Mutations of a nanobody against an EssD-like domain protein

Target, a type VII secretion system protein EssD-like domain-containing protein from Bacillaceae: MEVQKKTINELKQEFSLKSVGARETGKDLVGKVESGKQAKPEHIIKGEYRLKPNIKYNSNGYDYSTDGLGRINSAKGKLQLGEGNRNTTHQIKTGGEDRKQGDHGGHLIAHIFGGSGLVDNMVPMNGKLVNQGYYRQLEISWKTAIEAGQEVIVNVTPKYKGDSLRPTEFVVKYTIDGKEIRKRLDNP

Starting nanobody (VHH): QVQLQESGGGLVQAGDSLRLSCAASGRTSKIEAMGWFRQAPGKEREFVAASFWKTFYADSVKGRFTISRNNAKNTVYLQMNSLKPEDTAVYYCVAPVMTIEDDEDNTDIRAYWGQGTQVTVSS

Folding the sequences together gives this model.
Amino acid sequence: MEVQKKTINELKQEFSLKSVGARETGKDLVGKVESGKQAKPEHIIKGEYRLKPNIKYNSNGYDYSTDGLGRINSAKGKLQLGEGNRNTTHQIKTGGEDRKQGDHGGHLIAHIFGGSGLVDNMVPMNGKLVNQGYYRQLEISWKTAIEAGQEVIVNVTPKYKGDSLRPTEFVVKYTIDGKEIRKRLDNP
Amino acid sequence: QVQLQESGGGLVQAGDSLRLSCAASGRTSKIEAMGWFRQAPGKEREFVAASFWKTFYADSVKGRFTISRNNAKNTVYLQMNSLKPEDTAVYYCVAPVMTIEDDEDNTDIRAYWGQGTQVTVSS
């Protein structure tokens, strides 16, 4: 009954212990080096892979907000092609124990638009159907629009049930040259 | 709006093969993908395979399972070869469906699920 949960939790605990700032391991060193920065942004709780609750912040030029549990409930801005930072530890830690098997730490604003690789721009997403599936297709459509010289402005709203850090769905509102479009995407 | 019906489950021995089918009915014209999740006793439901813009497989089944789709029949198949006791689970068909409300600017993708079919692999 509990064997796979224990195994998953043991791996998560191992990464968490080695990634918390009190430890001097290779993962800690990689975590500090992987962004090219030595200090975490003020909106990330010191020593944790969690966000401060009830705040608004900017990350890599995009505007975000969090709810009372420190969960991202808005990611918005004008998309521009770019390259964001990468951080494997943040991707693994996103959502904590609320991640499901096969989830990715999915970018709310994709790396190709300069979105942050830290937990300040990530939520657990189904890896294949959502992150590599229909969320990816939406991101590709935005990239195509930008490459055609169109203005794309987005507002992504993850939705949650109870106190889970894992969204159940995403409400994605965006404009292409001012034309408003709304999509709601399940996160199975 | 969409109903999914799995079939083809059963009791088999390790090393055997089994083919699951899932037929979609109802408002099927906007099915984005069809695929499979599974849930073993006491475990959370996990992704297995999907036929989308390409085929996707969980690492644990890659090379042993093959997903295929007959769009004319709105049916997806999961050919499961070289079955292992660890493959024992209820297998659920899933279909993300785009619902377009005559307003192309408002679309949803909702995941619809079948009732599941039991696969039991004995050693």

Residues are numbered sequentially along each chain, not by an antibody scheme. All structures and binding changes described here are computed predictions rather than experimental observations.

The site has a helical part and a strand part. Target helix residues K128, L129, Q132, G133, Y134 and Q137 face the binder's framework (F37, F47), CDR2 (F52, W53, F56) and CDR3 residue P96. Further along CDR3, binder residues 105 to 111 lie beside target strand residues R182 to D186, joined by backbone hydrogen bonds and flanked by salt bridges. Each variant is made from, and compared with, the template, meaning the best design so far.

(1) In the N106D variant, the binder's predicted hold on the target is far weaker. Binder N106, in CDR3, hydrogen-bonds to target R182. An aspartate could in principle pair with that arginine, but the variant cannot be placed reliably on the target, so there are no new contacts to interpret. The starting design remains the template.

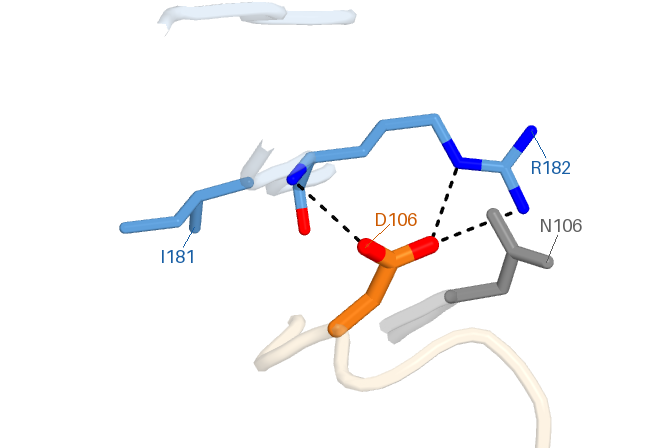
Binder mutation N106D with target I181 and R182, showing the old side chain in gray, the new one in orange and target residues in blue. Dashes in these pictures mark polar contacts in a single prediction; only those that persist from model to model count as bonds in the text.

(2) Should E32V be made, recognition of the target is expected to improve greatly. Binder E32, in CDR1, only grazes target Q137, and V32 has no persistent target contact. Elsewhere, binder N106 now rests against target R182 and bonds to its backbone, while binder T107 loses its backbone bond to target R184. Direct contacts do not explain the gain, although removing a charge near the interface may help. E32V is carried forward.

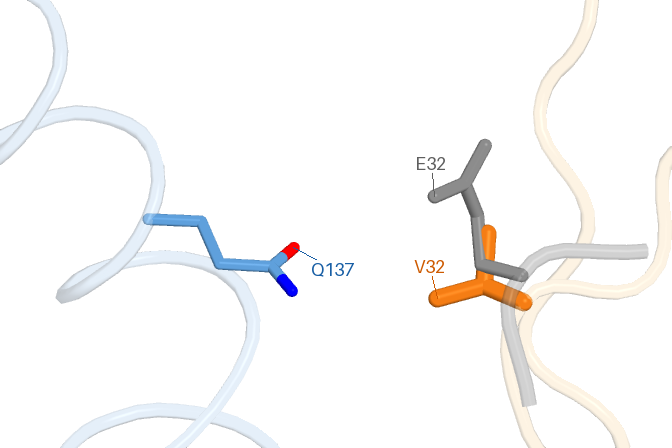
Binder mutation E32V with target Q137.

(3) The binder is again modified through N106D, now with V32 present, and its predicted affinity falls sharply. D106 keeps the asparagine's packing and backbone contact with target R182 and adds a salt bridge to it, so the contacts do not account for the loss. Binder residues 101 to 105 and 108 are already acidic, and another negative charge may disfavor the loop's bound shape. The template is kept.

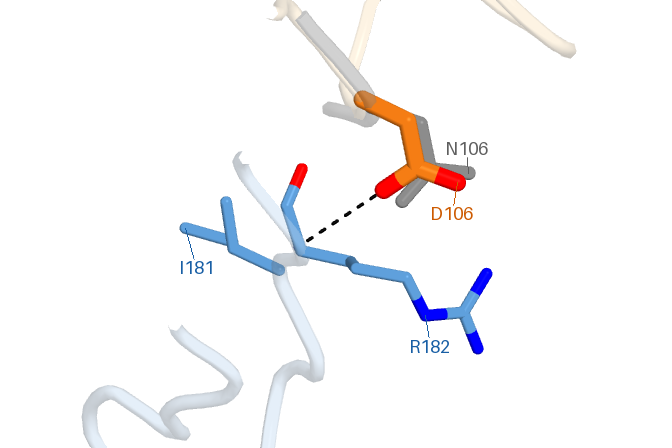
Binder mutation N106D beside target I181 and R182.

(4) The I109F variant is predicted to be a far weaker binder than the template. In CDR3, I109 links both parts of the site: its side chain lies against target Y134 and L185, and its backbone pairs with target R184 and D186. The variant has no dependable bound arrangement. A rigid aromatic ring probably fits this space poorly, and I109 stays.

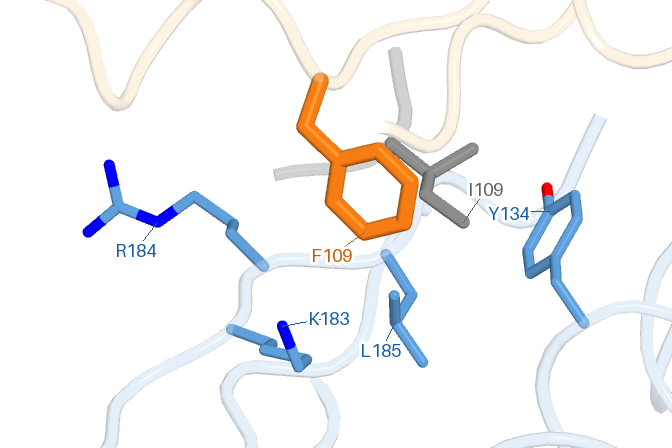
The I109F variant laid onto the template's pose, with target Y134, K183, R184 and L185.

(5) In the I109P variant, the modelled hold on the target is also far weaker. No convincing complex forms in the prediction. Proline lacks an amide hydrogen and restricts the backbone, so it probably disrupts the pairing that I109 makes with target R184 and D186. The mutation is discarded.

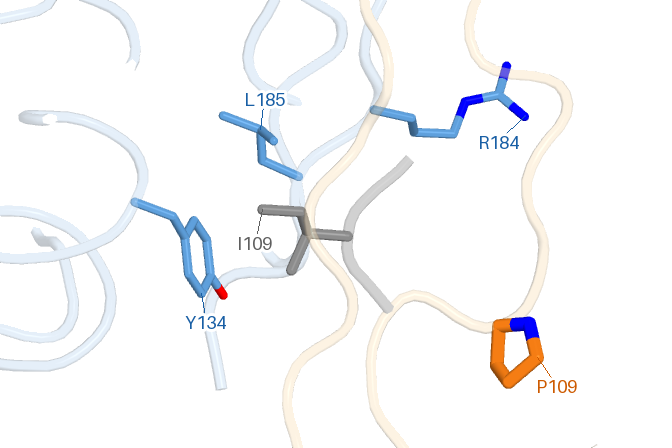
The I109P variant laid onto the template's pose, with target Y134, R184 and L185.

(6) Should F52S/A111R be made, recognition is predicted to deteriorate severely. Binder F52 covers target L129, G133, Y134 and Q137, while binder A111 touches target P188 and bonds through its backbone to target D186. The variant's position on the target is uncertain. Serine removes a broad nonpolar surface and arginine adds bulk and charge, so either could be responsible. Neither is kept.

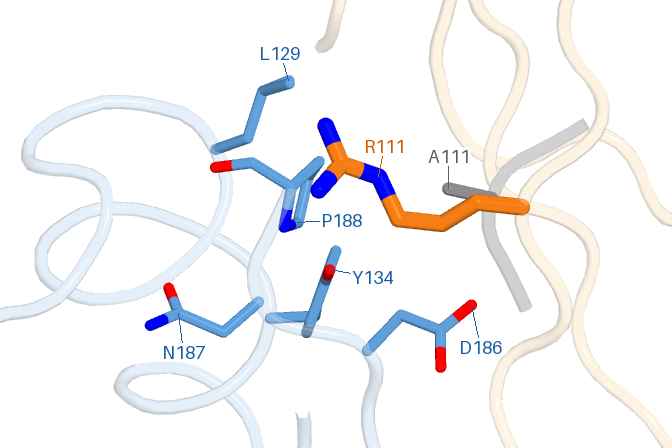
Binder mutation A111R, overlaid on the template's pose, with target L129, Y134, D186, N187 and P188.

(7) The binder is modified through D108N, and its computed affinity falls. Like the aspartate it replaces in CDR3, N108 lies against target R184 and hydrogen-bonds to its backbone, but the neutral amide forms no salt bridge with target R182. Losing that attraction with nothing gained in return may explain the decline. The template is unchanged.

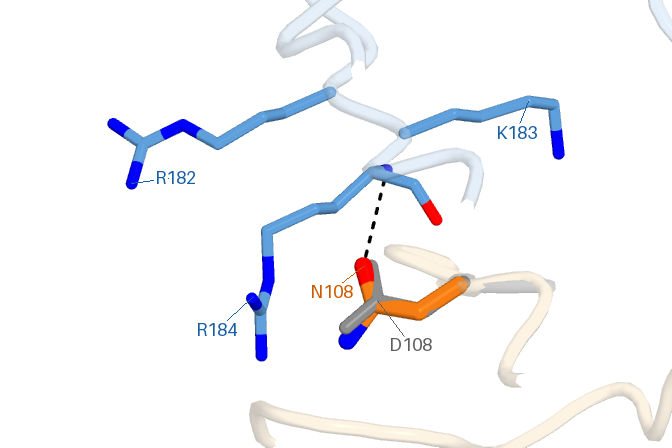
Binder mutation D108N with target R182, K183 and R184.

(8) The T107W variant is expected to bind more weakly than the template. Binder T107 pairs with the backbone of target R182 and hydrogen-bonds to target K183, whereas W107 merely leans on K183. The small, strand-favoring threonine seems to support an alignment that the bulky indole cannot. T107 is retained.

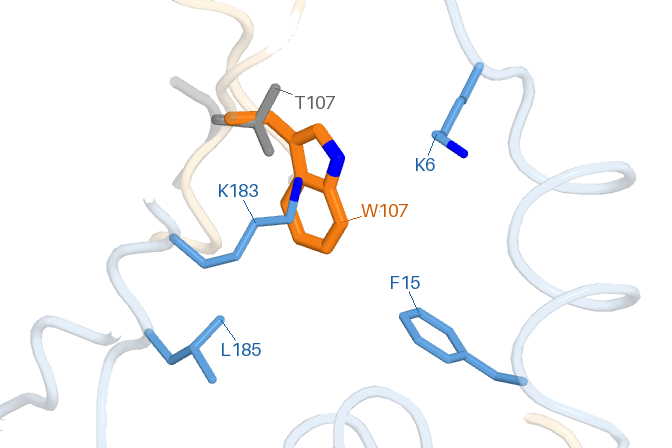
Binder mutation T107W, with the template laid onto the variant's pose, near target K6, F15, K183 and L185.

(9) In the F52L/F56L variant, the predicted hold on the target is much weaker. Both CDR2 rings sit on the helical part, F52 across target L129, G133, Y134 and Q137, and F56 against target K128. The variant yields no trustworthy binding geometry. Leucine is also nonpolar, which suggests that ring size or flatness matters at one or both positions. Both phenylalanines stay.

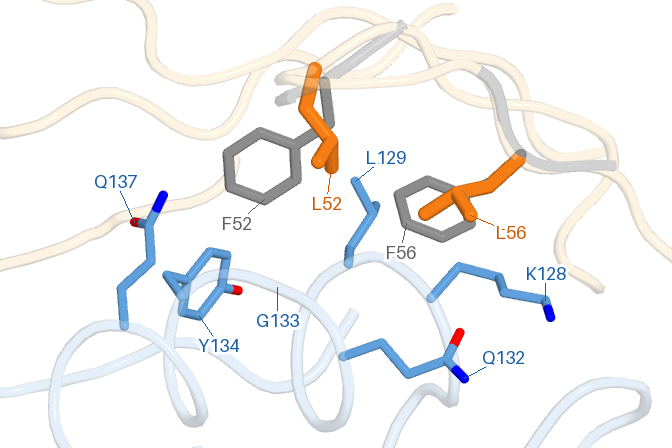
The F52L/F56L variant overlaid on the template's pose, with target K128, L129, Q132, G133, Y134 and Q137.

(10) Should W53Y/D108S be made, recognition is predicted to improve. In CDR2, Y53 preserves the tryptophan's hydrogen bond to the backbone of target Q132. In CDR3, S108 still touches target R184 but gives up the bond to its backbone and the salt bridge with target R182. Binder T107 regains backbone pairing with R184, while binder N106 loses its bond to the R182 backbone and binder R110 its salt bridge with target D186. Restored pairing may offset these losses, but the two mutations' contributions cannot be separated. Both enter the template.

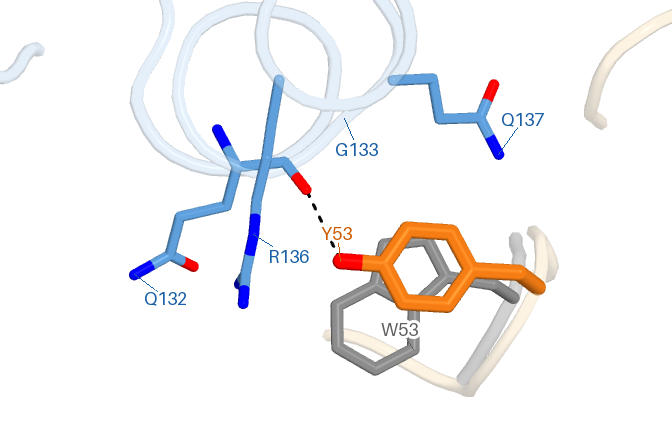
Binder mutation W53Y with target Q132, G133, R136 and Q137.

(11) The binder is modified through N106H, and its modelled affinity drops. In this template N106 only brushes target R182, whereas H106 packs against it. The closer contact does not explain the decline, and N106 is kept.

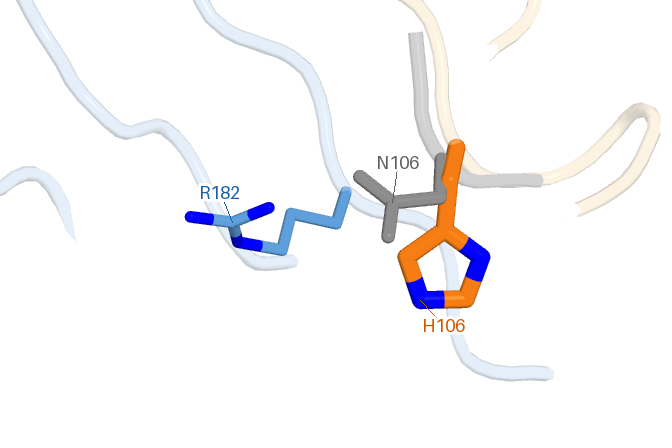
Binder mutation N106H, with the template laid onto the variant's pose, beside target R182.

(12) The P96M variant is predicted to be a stronger binder than the template. Near the start of CDR3, P96 contacts only target Y134 at this stage, while M96 also reaches target L129 and P188. The longer, flexible side chain probably fills the nonpolar space among them. Binder R110 also recovers salt bridges with target E169 and D186. P96M is carried forward.

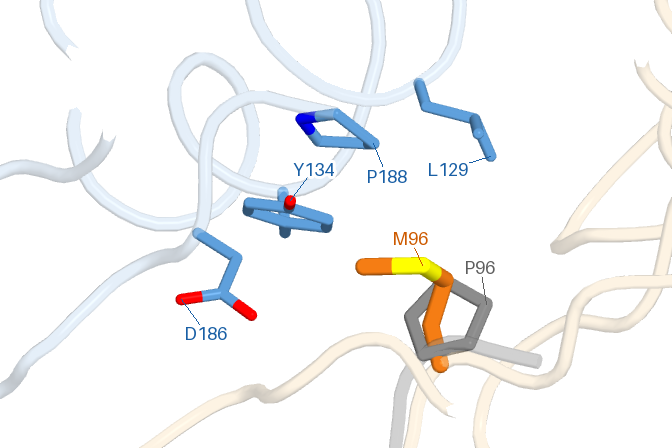
Binder mutation P96M with target L129, Y134, D186 and P188.

(13) In the Y53S/D59Y variant, the computed hold on the target is weaker. Binder Y53 bonds to the backbone of target Q132 and rests on target Q137, but S53 only skims Q137. Binder position 59, also in CDR2, has no lasting target contact in either form. Binder F37, F47 and A50 all lose their packing with target L129. The shortened residue 53 is a plausible cause, though this variant does not isolate it. Neither mutation is adopted.

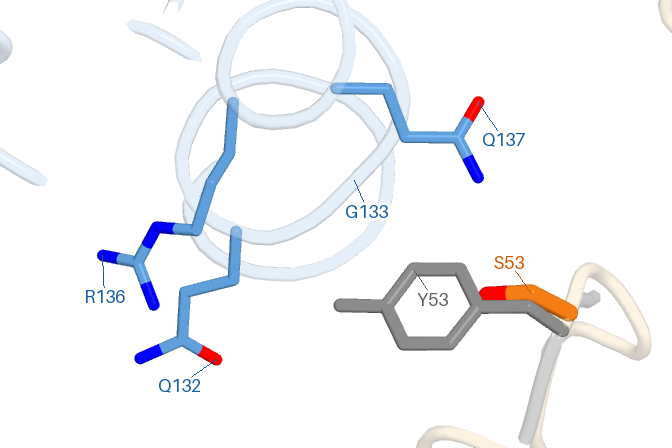
Binder mutation Y53S with target Q132, G133, R136 and Q137.

(14) Should I109M be made, recognition is expected to continue about unaltered. M109 keeps the packing with target Y134 and L185 and the backbone pairing with target R184 and D186. Elsewhere, binder K62 no longer sits near the like charge of target K128. A flexible nonpolar chain apparently fits where phenylalanine and proline do not, but it offers no clear advantage, and I109 remains.

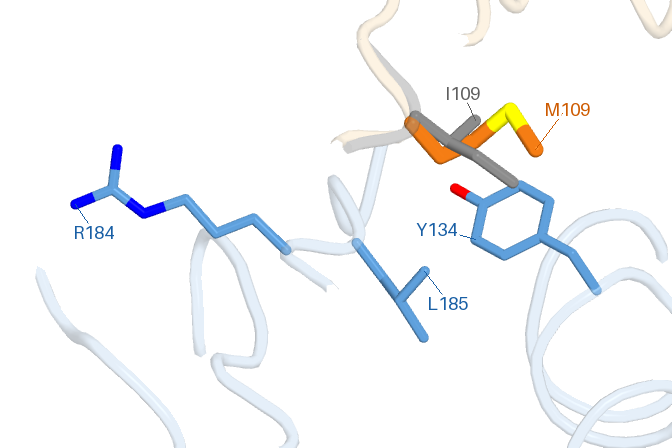
Binder mutation I109M with target Y134, R184 and L185.

(15) The binder is modified through Y53Q, and its predicted affinity falls. Q53 loses the hydrogen bond to the backbone of target Q132 and scarcely reaches target Q137. Separation of binder K62 from target K128 does not compensate. Glutamine can donate hydrogen bonds, so the result suggests that an aromatic ring helps by positioning the donor and supplying a packing surface. Y53 stays.

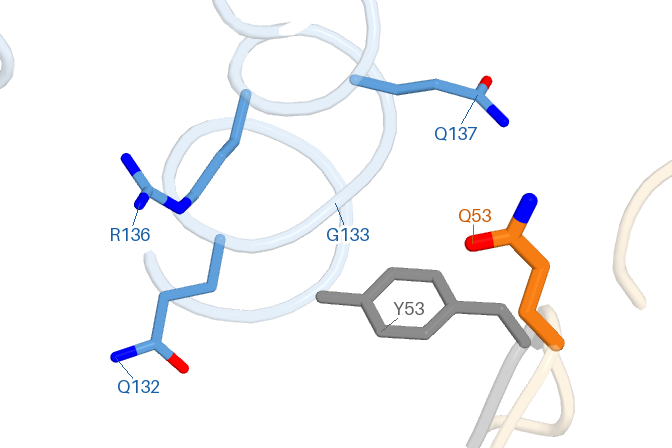
Binder mutation Y53Q with target Q132, G133, R136 and Q137.

(16) The F52Y/F56Y variant is modelled as a weaker binder than the template. The rings keep their partners, target G133, Y134 and Q137 for position 52 and target K128 and Q132 for position 56. However, binder Y53 switches its hydrogen bond from the Q132 backbone to Q137, binder A50 loses contact with target L129, and binder K62 parts from K128. One or both added hydroxyls may shift how CDR2 sits. The template is kept.

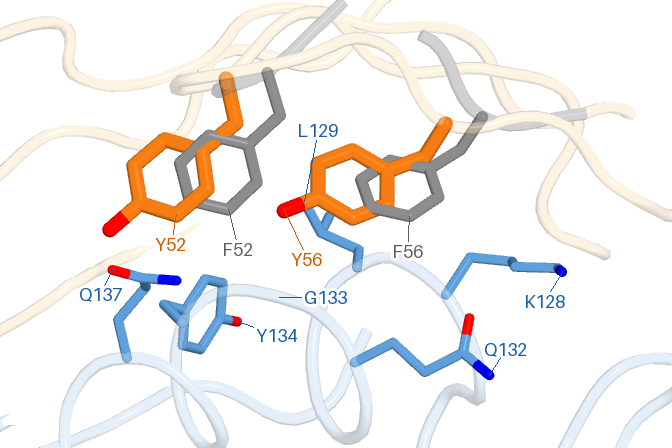
Binder mutations F52Y/F56Y with target K128, L129, Q132, G133, Y134 and Q137.

(17) In the A50T variant, the predicted hold on the target is far weaker. Either residue at this CDR2 position touches target L129, but with threonine, binder F37, F47 and F56 lose contact with target P188, L129 and Q132, respectively. New contacts from binder V32, E46 and A111, to target Y134, Q101 and P188 in turn, do not make up the difference. The larger, polar side chain may crowd the surrounding aromatic cluster. A50 is retained.

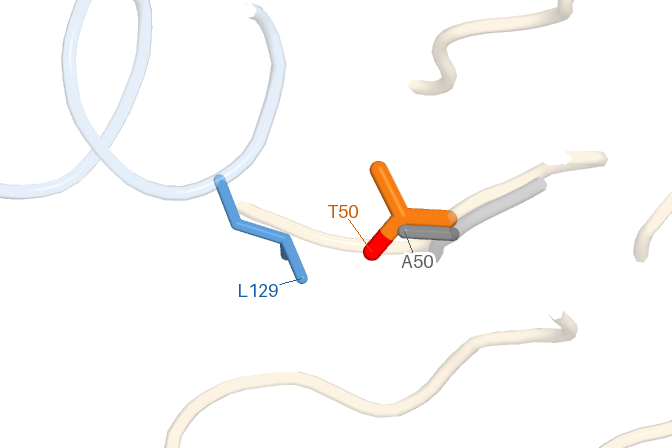
Binder mutation A50T with target L129.

The best design overall is variant 12, which carries E32V/W53Y/P96M/D108S. It is predicted to bind far better than the starting nanobody, and its interface is modelled with confidence.

Final sequence: QVQLQESGGGLVQAGDSLRLSCAASGRTSKIVAMGWFRQAPGKEREFVAASFYKTFYADSVKGRFTISRNNAKNTVYLQMNSLKPEDTAVYYCVAMVMTIEDDEDNTSIRAYWGQGTQVTVSS

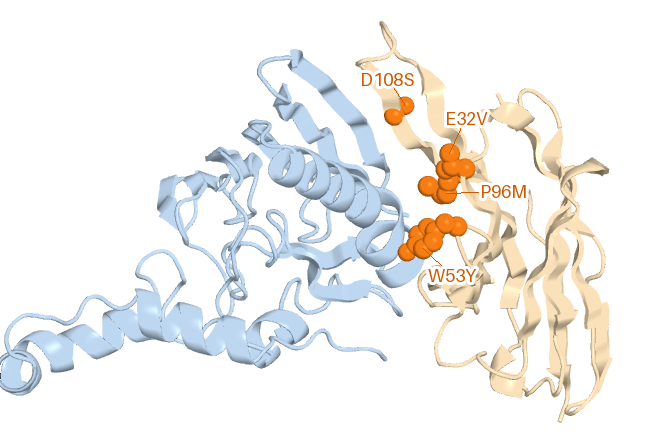
The whole final complex, with the target in pale blue, the binder in pale orange and side chains that differ from the start as orange spheres.

On the helical part of this target, the predictions favor a closely fitted nonpolar surface. Binder F37, F47 and a small A50 gather around target L129, and a flexible M96 bridges target L129, Y134 and P188. Phenylalanines at binder 52 and 56 fare better than paired leucines or tyrosines. Binder position 53 suits an aromatic hydrogen-bond donor that reaches the backbone of target Q132. Valine is strongly preferred to glutamate at binder 32, despite making no steady contact.

Along the target strand, the predictions favor intact backbone pairing through binder D105, T107 and I109, with isoleucine or methionine at 109 against target Y134 and L185. Salt bridges join binder D105 to target K179 and binder R110 to target E169 and D186, though neither binder position is tested by mutation. Serine at 108 is supported only together with Y53. The binder changes to avoid are proline or phenylalanine at 109, tryptophan at 107, asparagine at 108, threonine at 50, loss of the ring at 53, and aspartate or histidine at 106, where an added contact with the target still comes with weaker predicted binding.